Interviewer: A loop tryptophan stands out on this target, a flavodoxin-like domain-containing protein from Methanocella. The target's sequence is: MKIGIIVHSQTGHNLAVAEALKAKLAAAGHSANIERINPVDPKQTDAKKIQIEKLPDLSAYDALVLAAPVQAFSLSNVMKAYLPHLPALNGKKVAIFVTKGLPFNWTGGNSSVSAIKNAVESKGGVVVGSELMAWGGDADRDKRIGDMVDRLSKLF

The starting nanobody, numbered sequentially rather than by an antibody scheme, is: QVQLVESGGGLVQPGGSLRLSCAASGSTFIFVIMGWYRQAPGEQRESVASMLSNGFAHYADSVKGRFTISRDNAKNTVALQMNSLKPEDTAVYYCHAYREIGYYYRGYWGQGTQVTVSS

Folding the sequences together gives this model.
Amino acid sequence: MKIGIIVHSQTGHNLAVAEALKAKLAAAGHSANIERINPVDPKQTDAKKIQIEKLPDLSAYDALVLAAPVQAFSLSNVMKAYLPHLPALNGKKVAIFVTKGLPFNWTGGNSSVSAIKNAVESKGGVVVGSELMAWGGDADRDKRIGDMVDRLSKLF
Amino acid sequence: QVQLVESGGGLVQPGGSLRLSCAASGSTFIFVIMGWYRQAPGEQRESVASMLSNGFAHYADSVKGRFTISRDNAKNTVALQMNSLKPEDTAVYYCHAYREIGYYYRGYWGQGTQVTVSS
């Protein structure tokens, strides 16, 4: 499949996971591209005012992965600003991954996954799975990333 | 150097009450989360109750309605009022806190205080 990985990454955490997922999808015989979304003004904090630098063309992808961090106990404002720009997805398979700094799912992780899921479904996409990962625990991080991208890659 | 110190543990009969307290020293900042974990012998450490600096509280299902968390941001303290205690509440109770540093979090743990619920 031709897979687009649409990622917001503030600290590089989600980008690192996206790179590992791209490699795993390529090893499974897929074609995967990373589409990083960035704000025009990184100092703008109001999601309703955030402008996205470049909206990726999703028409070439058979399936998508959407990824963002938790920020201030909710989905990142950059991803909130991006989601209304999703085109009609026409039954495209979508996987979700969200990274968070706190170990608790109730500090914005669950709501972030739900926000992406709701936006995808409102555009006719099919959410095939989601992952929520706490970034802490340096000693096990590479293994946790590897395990998570293995699970995500099997959704396609 | 930040230190979390618990107090208020002890032995109590079933149906009784205890109040745990935790004070943070060596800190000039407000923690984004303060709360309580517990660990019974042979069990994994589990979250009991946590409170955001804005006063929002989250409880484990097993303690809802019996335990009340509170905190004083000016004193950098968190407390857990434990009512209607059961033998199943027997554990070492640990204070924990998280500091927000930009987009990152740093966690701190207390040394623990024993709570024993026994007739």

How do they meet?

Designer: That tryptophan, W106, lies against the binder's CDR2. CDR1 and CDR3 cover the target's L102 and F104, and CDR3 also reaches its T11 and H13. All structures and outcomes here are computed, without experimental confirmation. Each candidate is compared with the parent, the best design so far.

Interviewer: Could Y98H, Y104R and Y105G in CDR3 boost binding?

Designer: No, they likely reduce it. In the parent, these tyrosines cover the target's G101 to F104, T11 and H13. The candidate has no reliable pose, perhaps because so much aromatic surface goes at once.

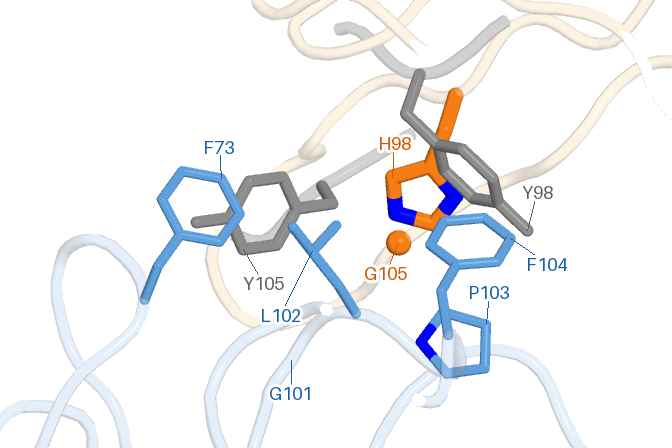
Y98H and Y105G beside target G101 to F104, with old side chains gray, new ones orange and target residues blue. Each close-up shows one of several predicted models, with close polar atoms joined by dashes; the description keeps to bonds found in a majority of the models.

Interviewer: Is binding diminished by H96N, at the base of CDR3?

Designer: No, the prediction is enhanced binding, making this the parent. The histidine has no consistent target contact, and the smaller asparagine only grazes the target's F104, which hardly explains the gain.

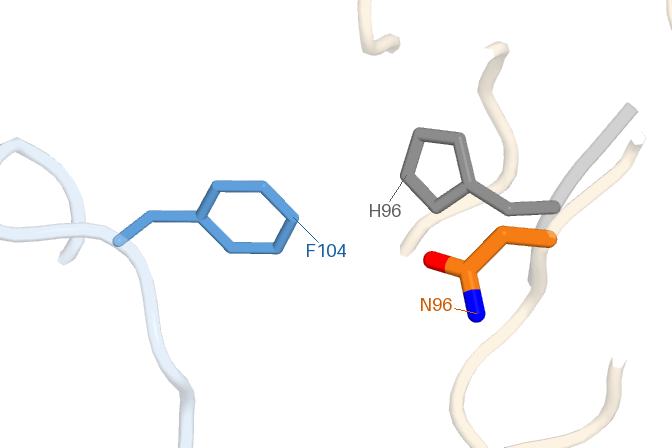
H96N near target F104.

Interviewer: Do F56Y in CDR2, with Y98Q and Y103T in CDR3, improve complementarity?

Designer: No, predicted binding worsens sharply, leaving no dependable pose. In the parent, F56 meets the target's W106, Y98 its L102 to F104, and Y103 its Q10, T11 and Q71. Small polar replacements may cover the CDR3 patches poorly.

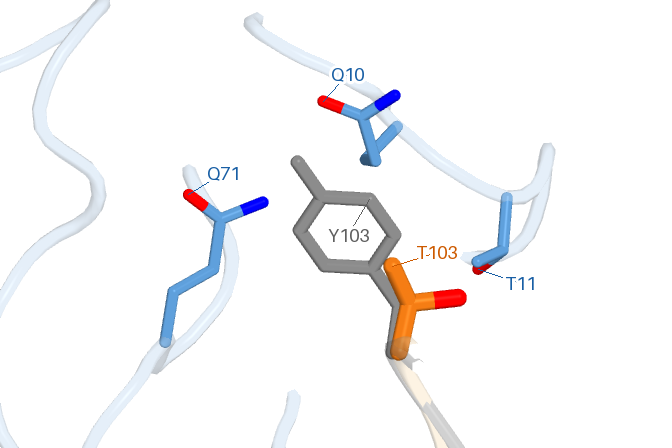
Y103T laid onto the parent's pose, near target Q10, T11 and Q71.

Interviewer: Could V32A in CDR1, with N96H and Y103N, strengthen binding?

Designer: No, it likely falls steeply, and the pose is uncertain. This trims a valine touching the target's F73, reverses the earlier gain and removes Y103's ring. Their shares cannot be separated.

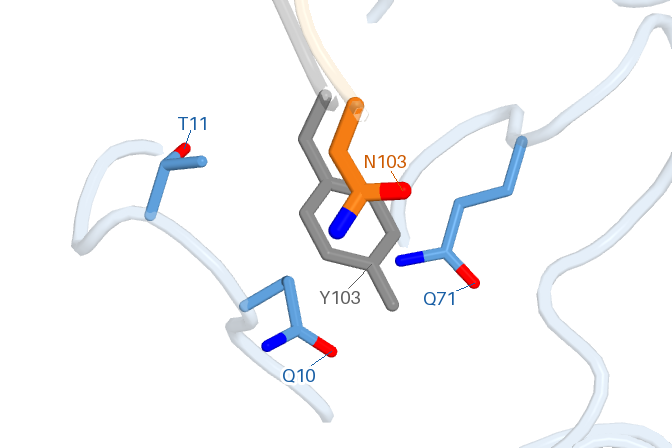
Y103N laid onto the parent's pose, near target Q10, T11 and Q71.

Interviewer: Is binding diminished with L52I in CDR2 and E100Q in CDR3?

Designer: No, it is predicted to rise, and both carry forward. Isoleucine meets the target's F73 and W106 just as leucine does, while neither residue at binder position 100 makes steady contact. A better-fitting branch or the lost charge might help, but the contacts don't say.

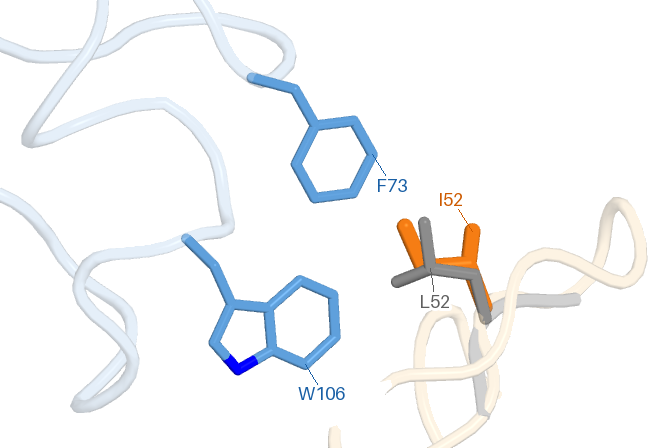
L52I beside target F73 and W106.

Interviewer: Do V32A and I33L in CDR1, with G107L in CDR3, improve the fit?

Designer: Yes, modelled binding improves, giving a new parent. Alanine eases away from the target's F73, while leucine 33 reaches its L102 as well as F104. Binder position 107 still makes no steady contact. The target's F104 trades binder Y37 and Y98 for S47, and binder H58 loses its hydrogen bond to W106. I infer useful repacking, with no single substitution credited.

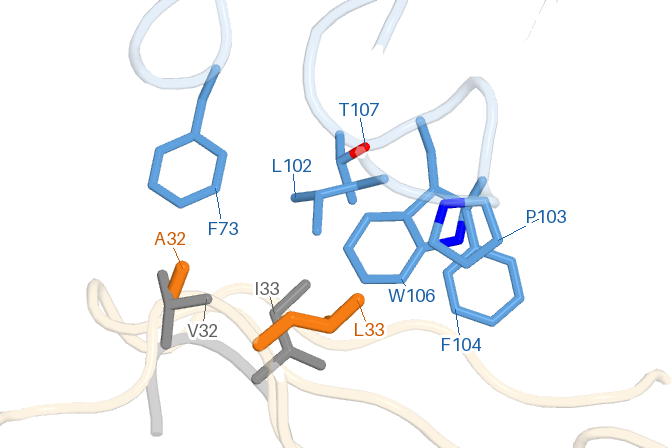
I33L and V32A near target F73, L102, F104 and W106.

Interviewer: Could F56R and A57T in CDR2, with Y105V in CDR3, boost binding?

Designer: Yes, they likely do, and all are kept. Like phenylalanine, arginine lies against the target's W106, but it adds hydrogen bonds to the backbone of F73 and W106. Its long stem and polar tip plausibly suit a ring beside exposed backbone. Threonine newly brushes W106, and valine keeps tyrosine's contacts with the target's G101 and L102.

The pose also shifts: binder N54, Y98 and Q100 gain the target's F73, F104 and L102 respectively, while binder L33 leaves L102, and S47 and S50 leave F104. The credit belongs to the set.

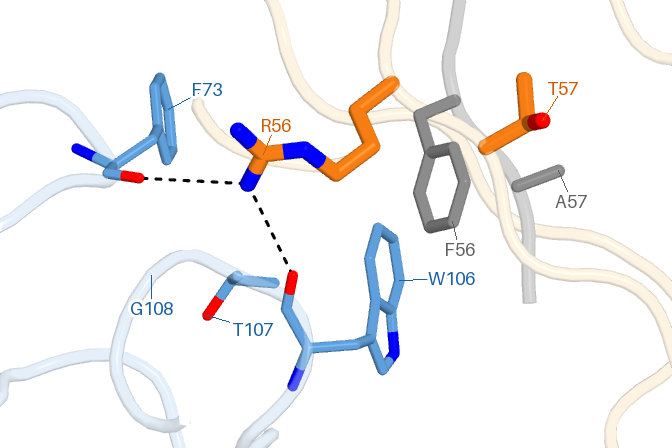
F56R and A57T near target F73, W106 and T107.

Interviewer: Is binding diminished by L33G, Q100V and, in CDR2, S53A?

Designer: Yes, greatly, in the prediction, and no credible pose emerges. The parent's L33 bridges the target's F104 and W106, Q100 meets its L102, and S53 skims its F73. Glycine may leave a gap between the two rings.

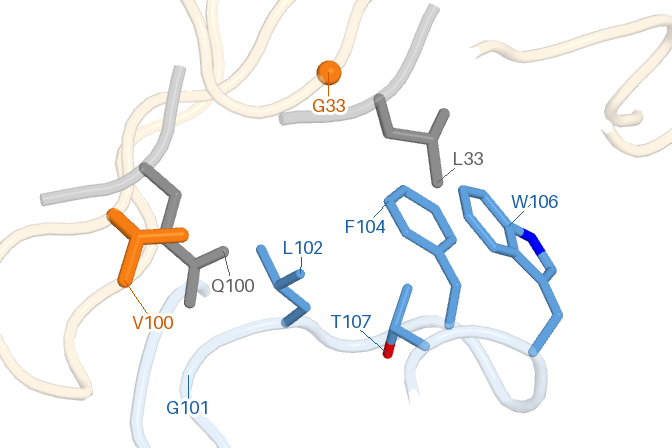
L33G and Q100V near target L102, F104 and W106.

Interviewer: Do L33W and Y98L improve complementarity?

Designer: No, computed binding is far worse, without a trustworthy pose. Tryptophan may crowd leucine's space by the target's F104 and W106, while leucine 98 may cover its L102 to F104 less fully than tyrosine.

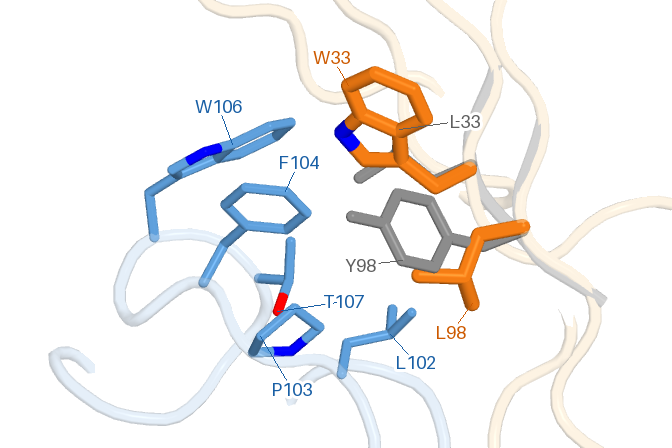
L33W and Y98L laid onto the parent's pose, near target L102 to F104 and W106.

Interviewer: Could S50N and I52V in CDR2, with Q100V, tighten binding?

Designer: No, they likely weaken it greatly, and the pose is unresolved. The parent's S50 touches the target's W106, and I52 spans its F73, W106 and T107. Asparagine may crowd and valine fall short, though altering Q100's contact with the target's L102 could also matter.

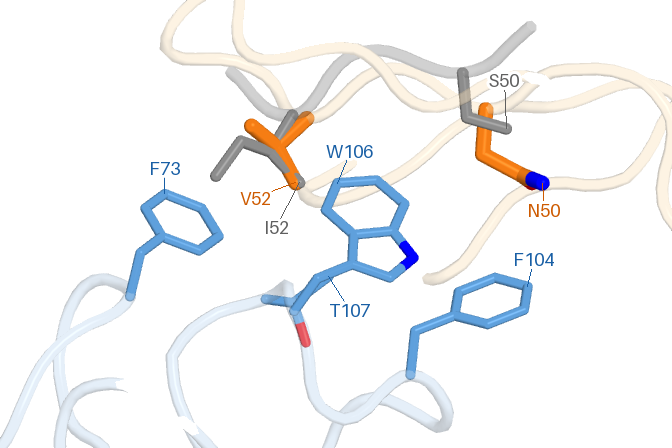
I52V and S50N near target F73, W106 and T107.

Interviewer: Is binding diminished by A32V alone?

Designer: Yes, a large drop is predicted. Both side chains only graze the target's F73 and L102. Binder L33 gains L102 and Y104 gains the target's H13, but binder Q100 loses L102. Perhaps the extra bulk disturbs neighbouring loops; added contacts need not mean a better fit.

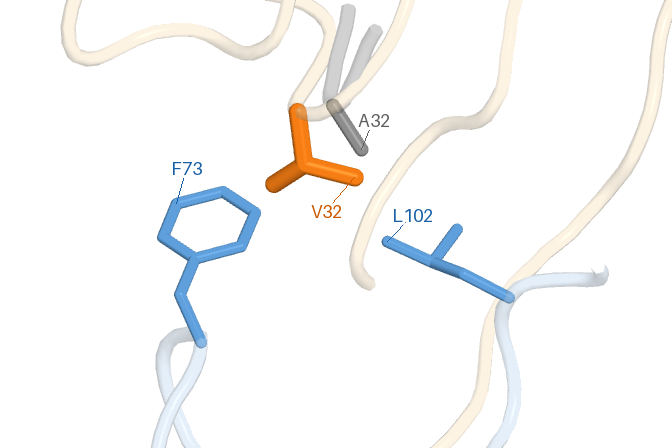
A32V near target F73 and L102.

Interviewer: Does G102A in CDR3 improve the fit?

Designer: No, predicted binding worsens greatly. The glycine's faint contact with the target's G101 disappears, and binder Q100 again leaves the target's L102. The loop may need a backbone shape that glycine adopts more easily.

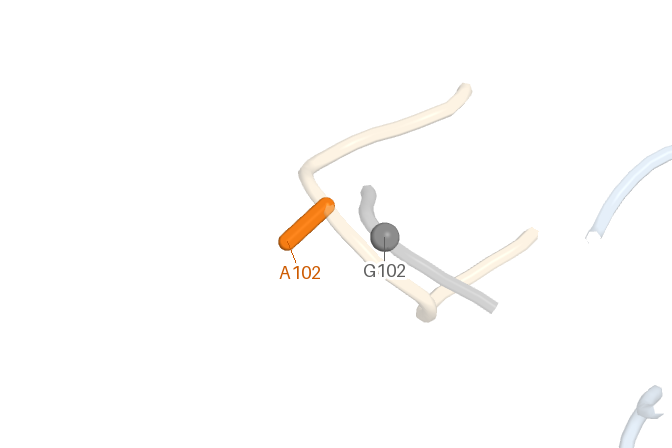
G102A, with no target residue close enough to draw.

Interviewer: Could A32V, I52M and V105Y boost binding?

Designer: No, it likely drops sharply. All three keep their target partners, but the pose moves. Binder Y103 swaps the target's H13 for Q10 and Q71, Y98 cedes the target's F104 to S47, and Q100 loses the target's L102. A32V is costly alone, so the other two cannot be judged.

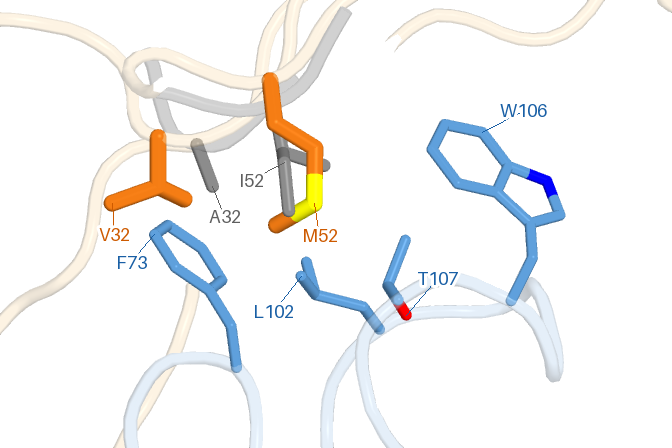
I52M and A32V near target F73, L102, W106 and T107.

Interviewer: Is binding diminished with N54V in CDR2, Y98L and Q100W?

Designer: Yes, severely, by prediction, with no convincing pose. The parent's N54 rests on the target's F73, and Y98 and Q100 share its L102. The replacements are all hydrophobic, which suggests that greasiness cannot stand in for shape.

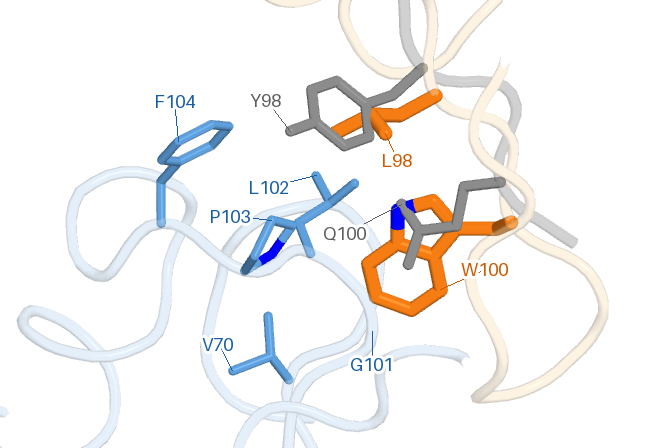
Y98L and Q100W near target G101 to F104.

Interviewer: Does S53G improve complementarity?

Designer: No, modelled binding is much worse. Glycine skims the target's F73 as serine does, and binder Y103 even gains a hydrogen bond to the target's T99 backbone. The contacts don't explain the loss; CDR2 may become too flexible.

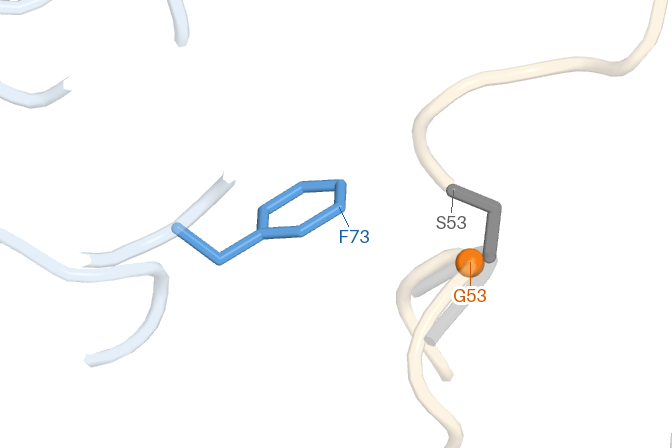
S53G near target F73.

Interviewer: Could L33R, N54K and Y103F strengthen binding?

Designer: No, they likely weaken it greatly, leaving no reliable pose. Positive charges replace residues touching the target's F104, W106 and F73. The parent's Y103 now lies against the target's H13, T99, K100 and W135, hydrogen bonding to T99, and phenylalanine lacks its hydroxyl. Any of these could contribute.

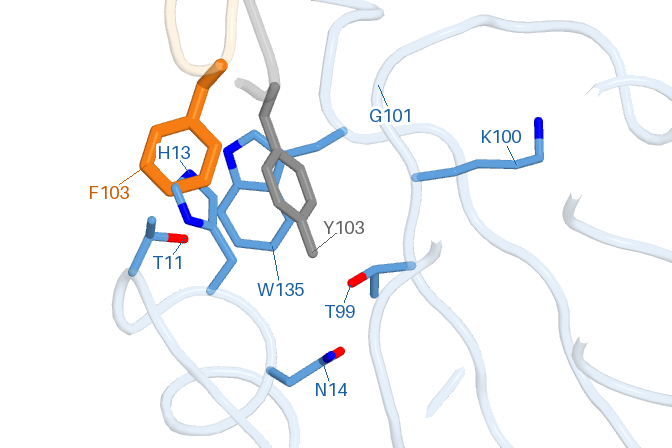
Y103F laid onto the parent's pose, near target H13, T99, K100 and W135.

Interviewer: Which design comes out best?

Designer: The parent that emerges with F56R, A57T and Y105V, also carrying V32A, I33L, L52I, H96N, E100Q and G107L. It is predicted to bind far better than the start, with moderate confidence in its interface. Its sequence is: QVQLVESGGGLVQPGGSLRLSCAASGSTFIFALMGWYRQAPGEQRESVASMISNGRTHYADSVKGRFTISRDNAKNTVALQMNSLKPEDTAVYYCNAYRQIGYYVRLYWGQGTQVTVSS

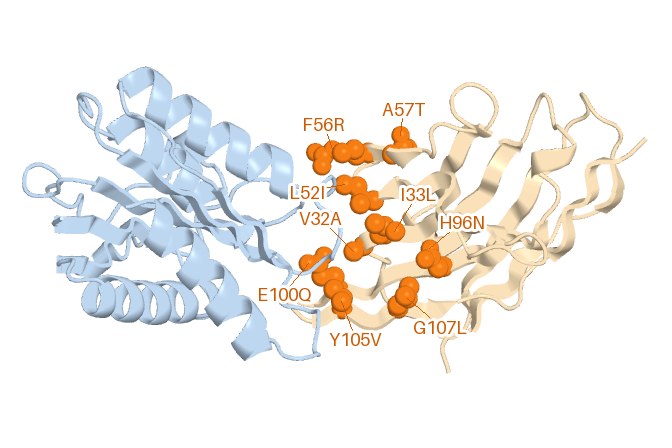
The final complex, target pale blue and binder pale orange, with side chains that differ from the start as orange spheres.

Interviewer: What does this target want from a binder?

Designer: The predictions favor close-fitting cover for its F73 and its loop from G101 to T107. Medium aliphatic side chains, binder L33 and I52, meet the aromatic rings, and R56 combines packing on the target's W106 with backbone hydrogen bonds. In CDR3, Y98 covers the target's L102 to F104, Q100 and V105 meet its L102, and Y103 packs and hydrogen bonds at its T99. Most of that evidence comes from grouped substitutions.

Single substitutions favor binder N96, A32, S53 and G102, though these scarcely touch the target. The predictions argue against adding bulk at binder 32 or 102 and against glycine at 53. Less directly, they disfavor replacing Y98 or Y103, or making position 33 tiny, bulky or charged.